The binder covers a patch of an Xre family transcriptional regulator from Paenibacillaceae, formed by polar and charged helix surfaces and an adjoining loop with an exposed isoleucine. Every structure and binding outcome here is computed, and none is measured.

Target sequence: MIGAQLRKLRKKSGWTQEQLAAKLNVAKSTISQYENNINEPDLQMLVQMANLFNVSVDYLLGREMYDQAQAGKAEPNIRERLTEEETAYLDESLKLYRKWIAKRKES

The starting binder, a 92-residue minibinder, is the first lead: SMTPKELMEEIVKAVFEDDEERIRRLARALADKLKEIPVPEGNKPYQKVKDILGFLLNKDDEEQYEKTKEEVRELARTGEINELLDFLKSLQ

The binder's Q64, in helix 4, hydrogen-bonds to target K28. What does Q64K do?

Prediction: Binding is weaker, and the mutant has no reliable pose. Lysine cannot accept the hydrogen bond that glutamine can, which may explain the loss.

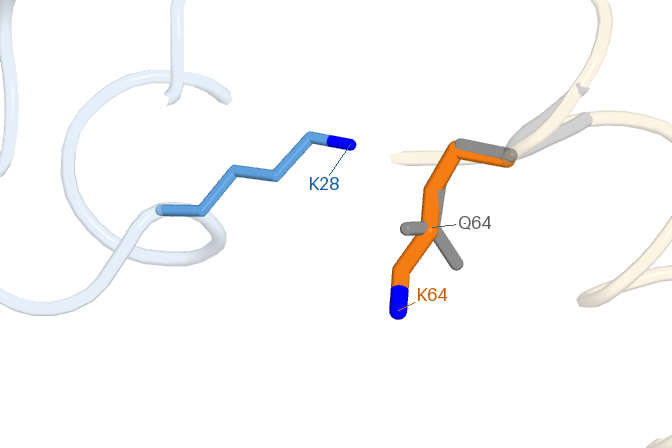
Q64K laid onto the lead's pose near target K28, with the old side chain gray, the new one orange and target residues blue. Each close-up shows one of several predicted models, with close polar atoms joined by dashes; the description keeps to bonds found in a majority of the models.

Binder P4, in helix 1, has no steady target contact, while D51, in helix 3, hydrogen-bonds to target S29 and Q33 and rests against S29. How does P4V+D51E fare?

Prediction: This mutant binds more strongly and becomes the current lead. V4 makes no steady contact either. E51 still rests against S29 but loses both hydrogen bonds, while binder K50 gains a hydrogen bond and packing with target N39. That new contact may help, but neither change can be credited alone.

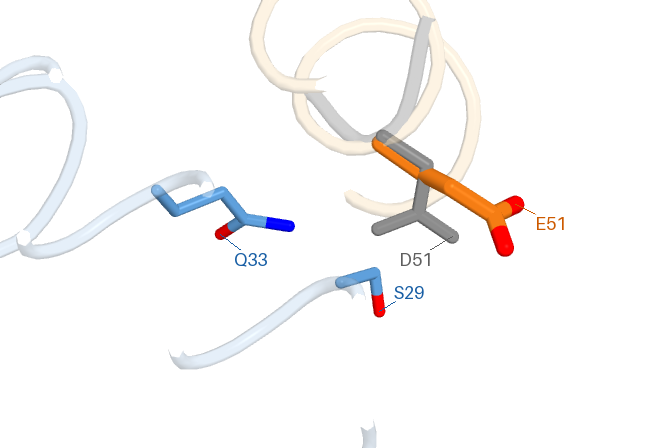
D51E with target S29 and Q33.

In helix 2, binder R28 hydrogen-bonds to the backbone of target N36, and in helix 3, L53 grazes target I38. What follows from R28L+L53F?

Prediction: Binding is much weaker, with no dependable placement on the target. Leucine cannot supply arginine's hydrogen bond, and phenylalanine may crowd its neighbors. Either could be responsible.

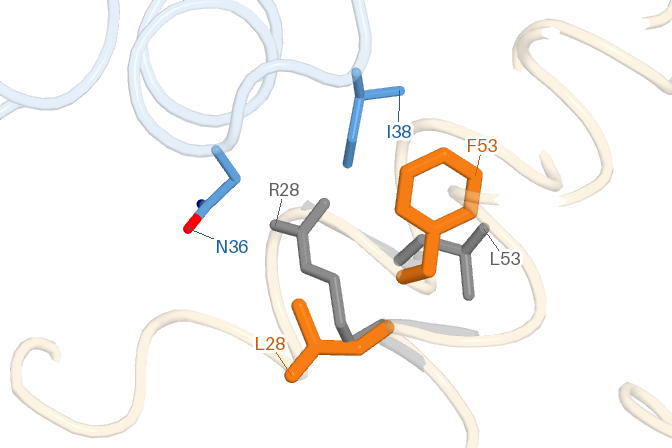
R28L+L53F laid onto the lead's pose beside target N36 and I38.

The binder's loop residue D60 forms salt bridges with target R10 and K11 and lies against K11. What if it changes along with L53, at the edge of target I38, in L53I+D60E?

Prediction: The pair weakens binding and leaves the pose uncertain. Both changes preserve chemical character, so altered shape or reach may matter, though their effects cannot be separated.

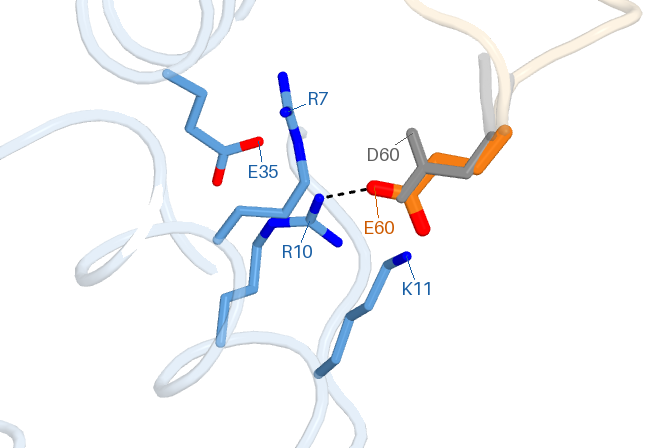
D60E with target R7, R10, K11 and E35.

In the same loop, binder N58 now hydrogen-bonds to target Q17, S32 and N36. What comes of N58E?

Prediction: Binding is stronger, and N58E joins the current lead. Glutamate keeps all three partners and adds a salt bridge to target R7. Its reach and charge apparently outweigh both the nearby negative charge of target E35 and the loss of binder D60's bridge to R10.

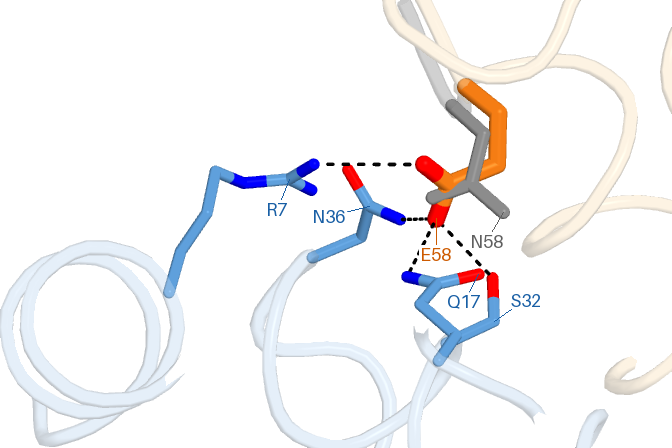
N58E with target R7, Q17, S32 and N36.

Binder L53 makes only glancing contact with target I38. How does L53G compare with the current lead?

Prediction: It binds far more weakly, and no clear pose emerges. So light a contact does not explain this. Leucine may support the binder's own fold, and glycine tends to destabilize helices.

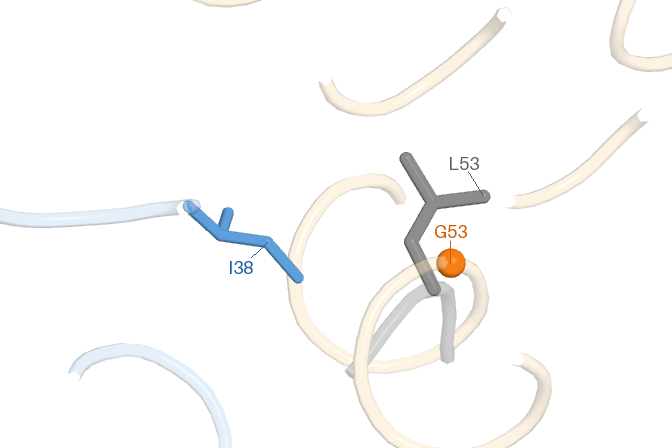
L53G laid onto the lead's pose near target I38.

The backbone of binder G54, in helix 3, hydrogen-bonds to target S32 and N36. What happens with G54Y?

Prediction: Binding becomes much weaker, and the binder cannot be placed with confidence. The helix runs close to the target here, probably too close to admit an aromatic ring.

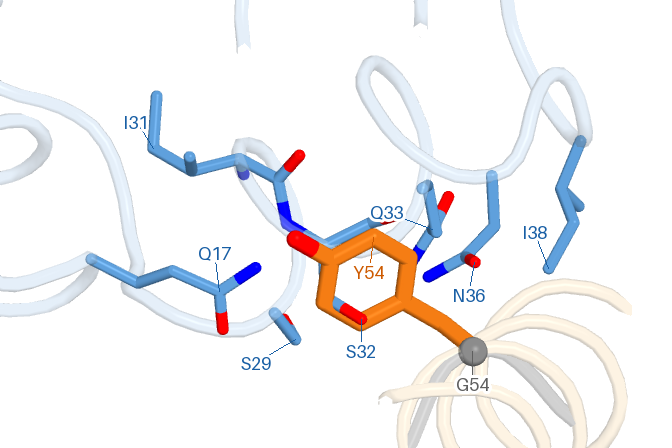
G54Y laid onto the lead's pose among target Q17, S29, I31, S32, Q33, N36 and I38.

Binder E58 bridges to target R7 and hydrogen-bonds to Q17, S32 and N36, with target E35 nearby. What is the effect of E58H?

Prediction: The result is far weaker binding, without a settled pose. Histidine can form hydrogen bonds, but it lacks the negative charge, and its ring probably cannot meet the same partners.

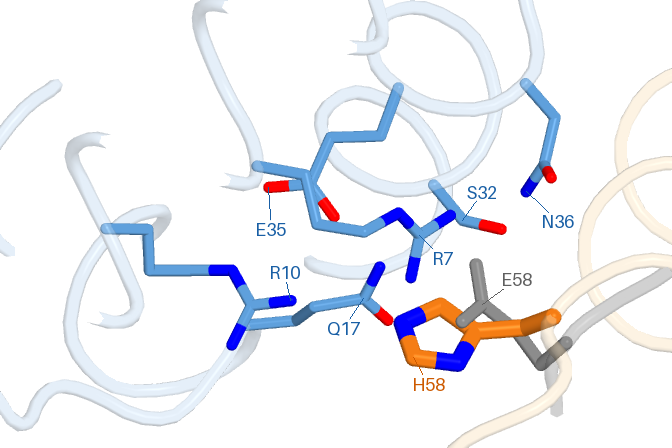
E58H laid onto the lead's pose near target R7, R10, Q17, S32, E35 and N36.

In the current lead, binder Q64 both hydrogen-bonds to target K28 and packs against it. What does Q64D bring?

Prediction: Binding is weaker. Aspartate keeps the packing and trades the hydrogen bond for a salt bridge to K28, so the contacts offer no obvious explanation. Since lysine also weakens predicted binding here, a neutral amide may suit this spot better than either charge.

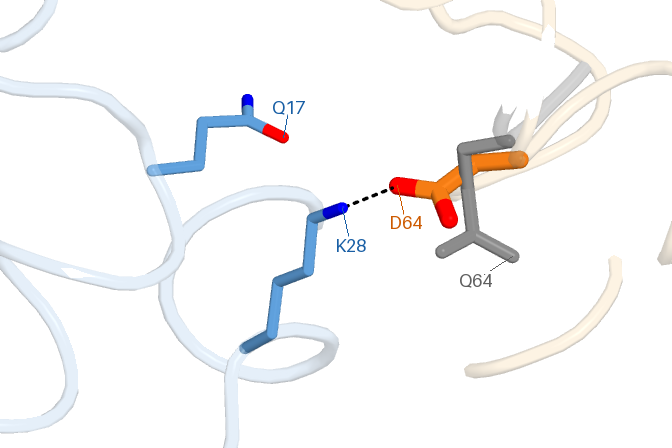
Q64D with target Q17 and K28.

What if binder E58, the partner of target R7, Q17, S32 and N36, is replaced through E58L?

Prediction: Binding is much weaker, and the modelled pose is unreliable. Leucine's side chain offers neither charge nor hydrogen bonds, likely leaving this polar cluster unsatisfied.

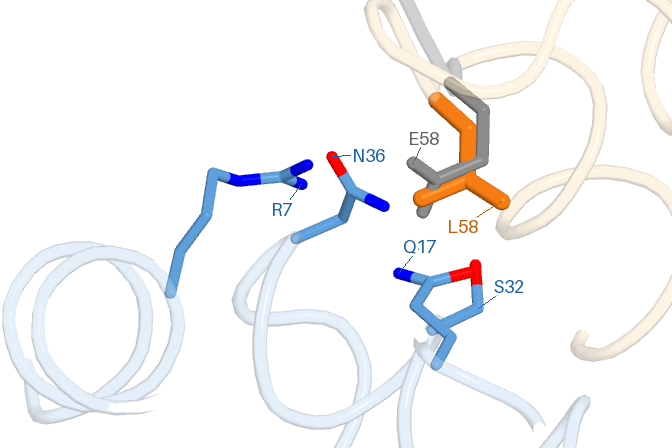
E58L laid onto the lead's pose near target R7, Q17, S32 and N36.

The ring of binder F55, in helix 3, lies against target K28, S29 and S32. How does F55A do?

Prediction: Far weaker binding results, with no trustworthy pose. A methyl group presumably covers too little of the surface that the ring buries.

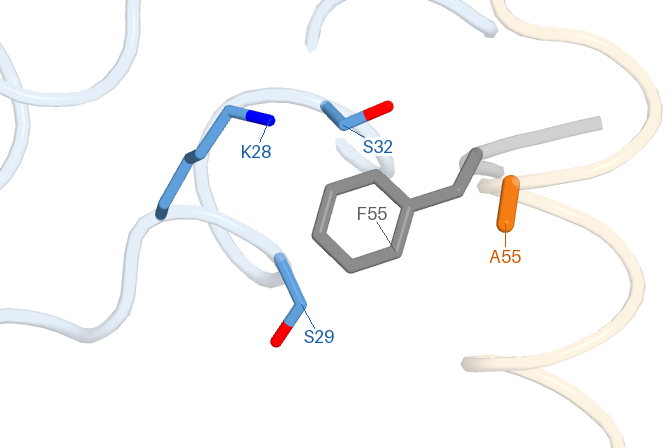
F55A with target K28, S29 and S32.

And F55M, at that same contact with target K28, S29 and S32?

Prediction: This mutant also binds much more weakly and lacks a well-defined pose. Methionine is sizeable and hydrophobic but flexible. Together with alanine, it suggests that the broad, rigid ring is what matters.

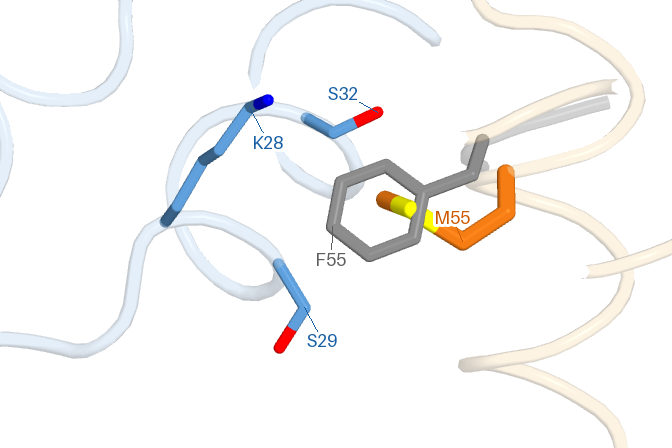
F55M with target K28, S29 and S32.

Binder G54 meets target S32 and N36 through backbone hydrogen bonds. What happens with G54A?

Prediction: Binding is much stronger, making this the current lead. Alanine keeps the backbone bond to S32, loses the one to N36, and packs against S32 and Q33. Elsewhere, binder A31 settles against target I38, and binder K35 regains a salt bridge to target E40 seen in the starting design. The methyl probably fills a gap too small for tyrosine, and it may also steady the helix.

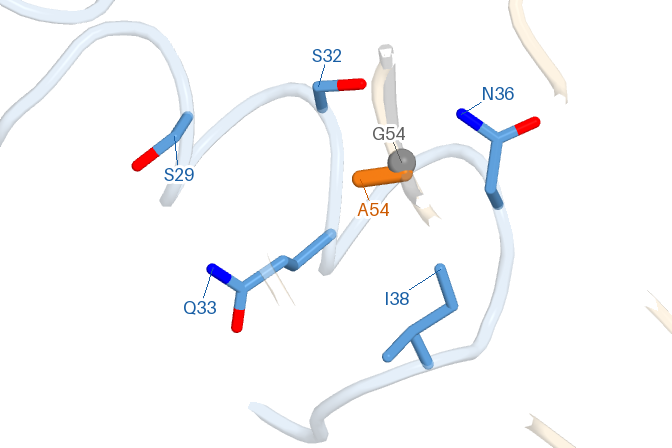
G54A with target S29, S32, Q33, N36 and I38.

Binder E58 still links target R7, Q17, S32 and N36. Where does E58Y leave the design?

Prediction: It binds far more weakly, with its placement in doubt. A hydroxyl on a bulky, neutral ring seems no substitute for a carboxylate that serves several partners at once.

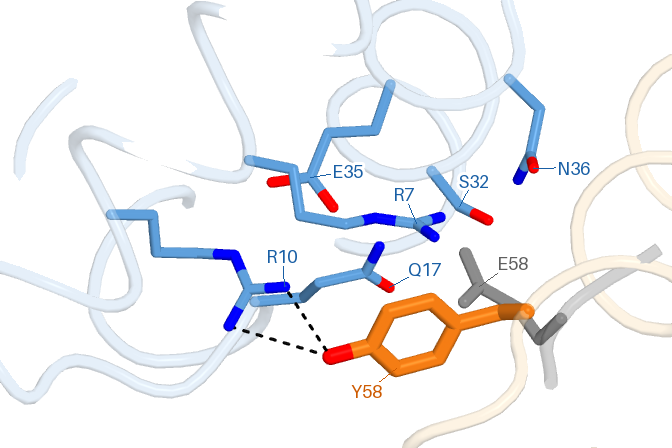
E58Y with target R7, R10, Q17, S32, E35 and N36.

Binder L57, in helix 3, nestles against target N36 and I38. What does L57N do?

Prediction: Binding is much weaker, and no convincing pose is found. Polar asparagine is probably a poor partner for the hydrocarbon side chain of I38, and it is less favorable in a helix.

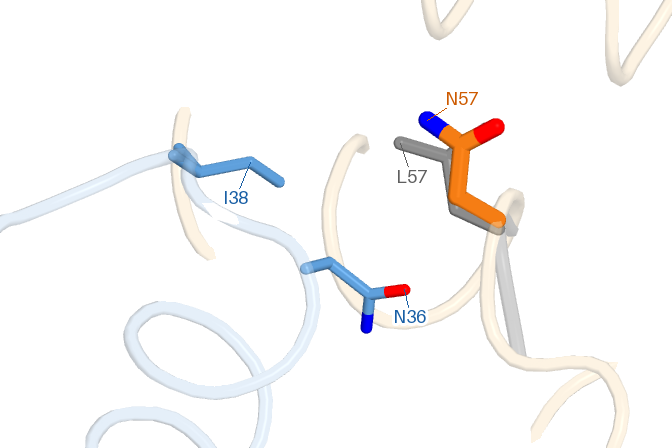
L57N laid onto the lead's pose beside target N36 and I38.

Binder P40 sits in a loop, with no steady target contact. How does P40K fare?

Prediction: Binding is about the same, so the current lead stays. The lysine finds no lasting partner either, consistent with a position outside the interface.

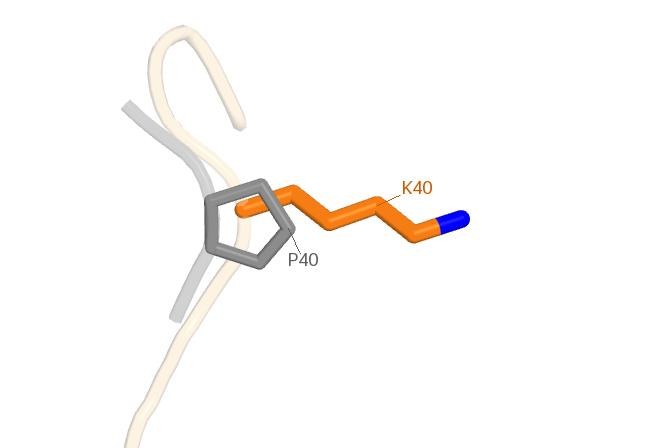
P40K, with no target residue close enough to be drawn.

The best design is P4V+D51E+G54A+N58E, with a confidently modelled interface and much stronger predicted binding than the start: SMTVKELMEEIVKAVFEDDEERIRRLARALADKLKEIPVPEGNKPYQKVKEILAFLLEKDDEEQYEKTKEEVRELARTGEINELLDFLKSLQ

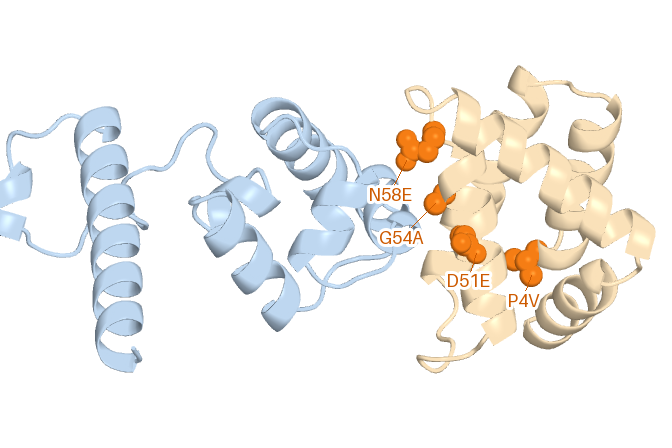
The final complex, with the target pale blue, the binder pale orange and side chains that differ from the start as orange spheres.

What does this target want from a binder?

The predictions favor a closely fitted helix 3 followed by an acidic loop. On the binder, position 54 does best with alanine against target S32 and Q33, position 55 with phenylalanine across K28, S29 and S32, and position 57 with leucine against N36 and I38. Glutamate at 58 is favored for reaching target R7 while hydrogen-bonding to Q17, S32 and N36.

Around this center, binder D60 pairs with target R7 and K11, and D61 and Q64 engage target K28. Binder R28 and K35 hold the backbone of target N36 and N37, with K35 also bridging to target E40. Binder A31 and K50 rest on target I38, and E51 on S29. These supporting contacts are mostly untested on their own.

The predictions argue against a bulky ring at binder position 54, a smaller or more flexible side chain at 55, asparagine at 57, rings or leucine at 58, and either charge at 64. They also favor keeping L53, even though it hardly meets the target.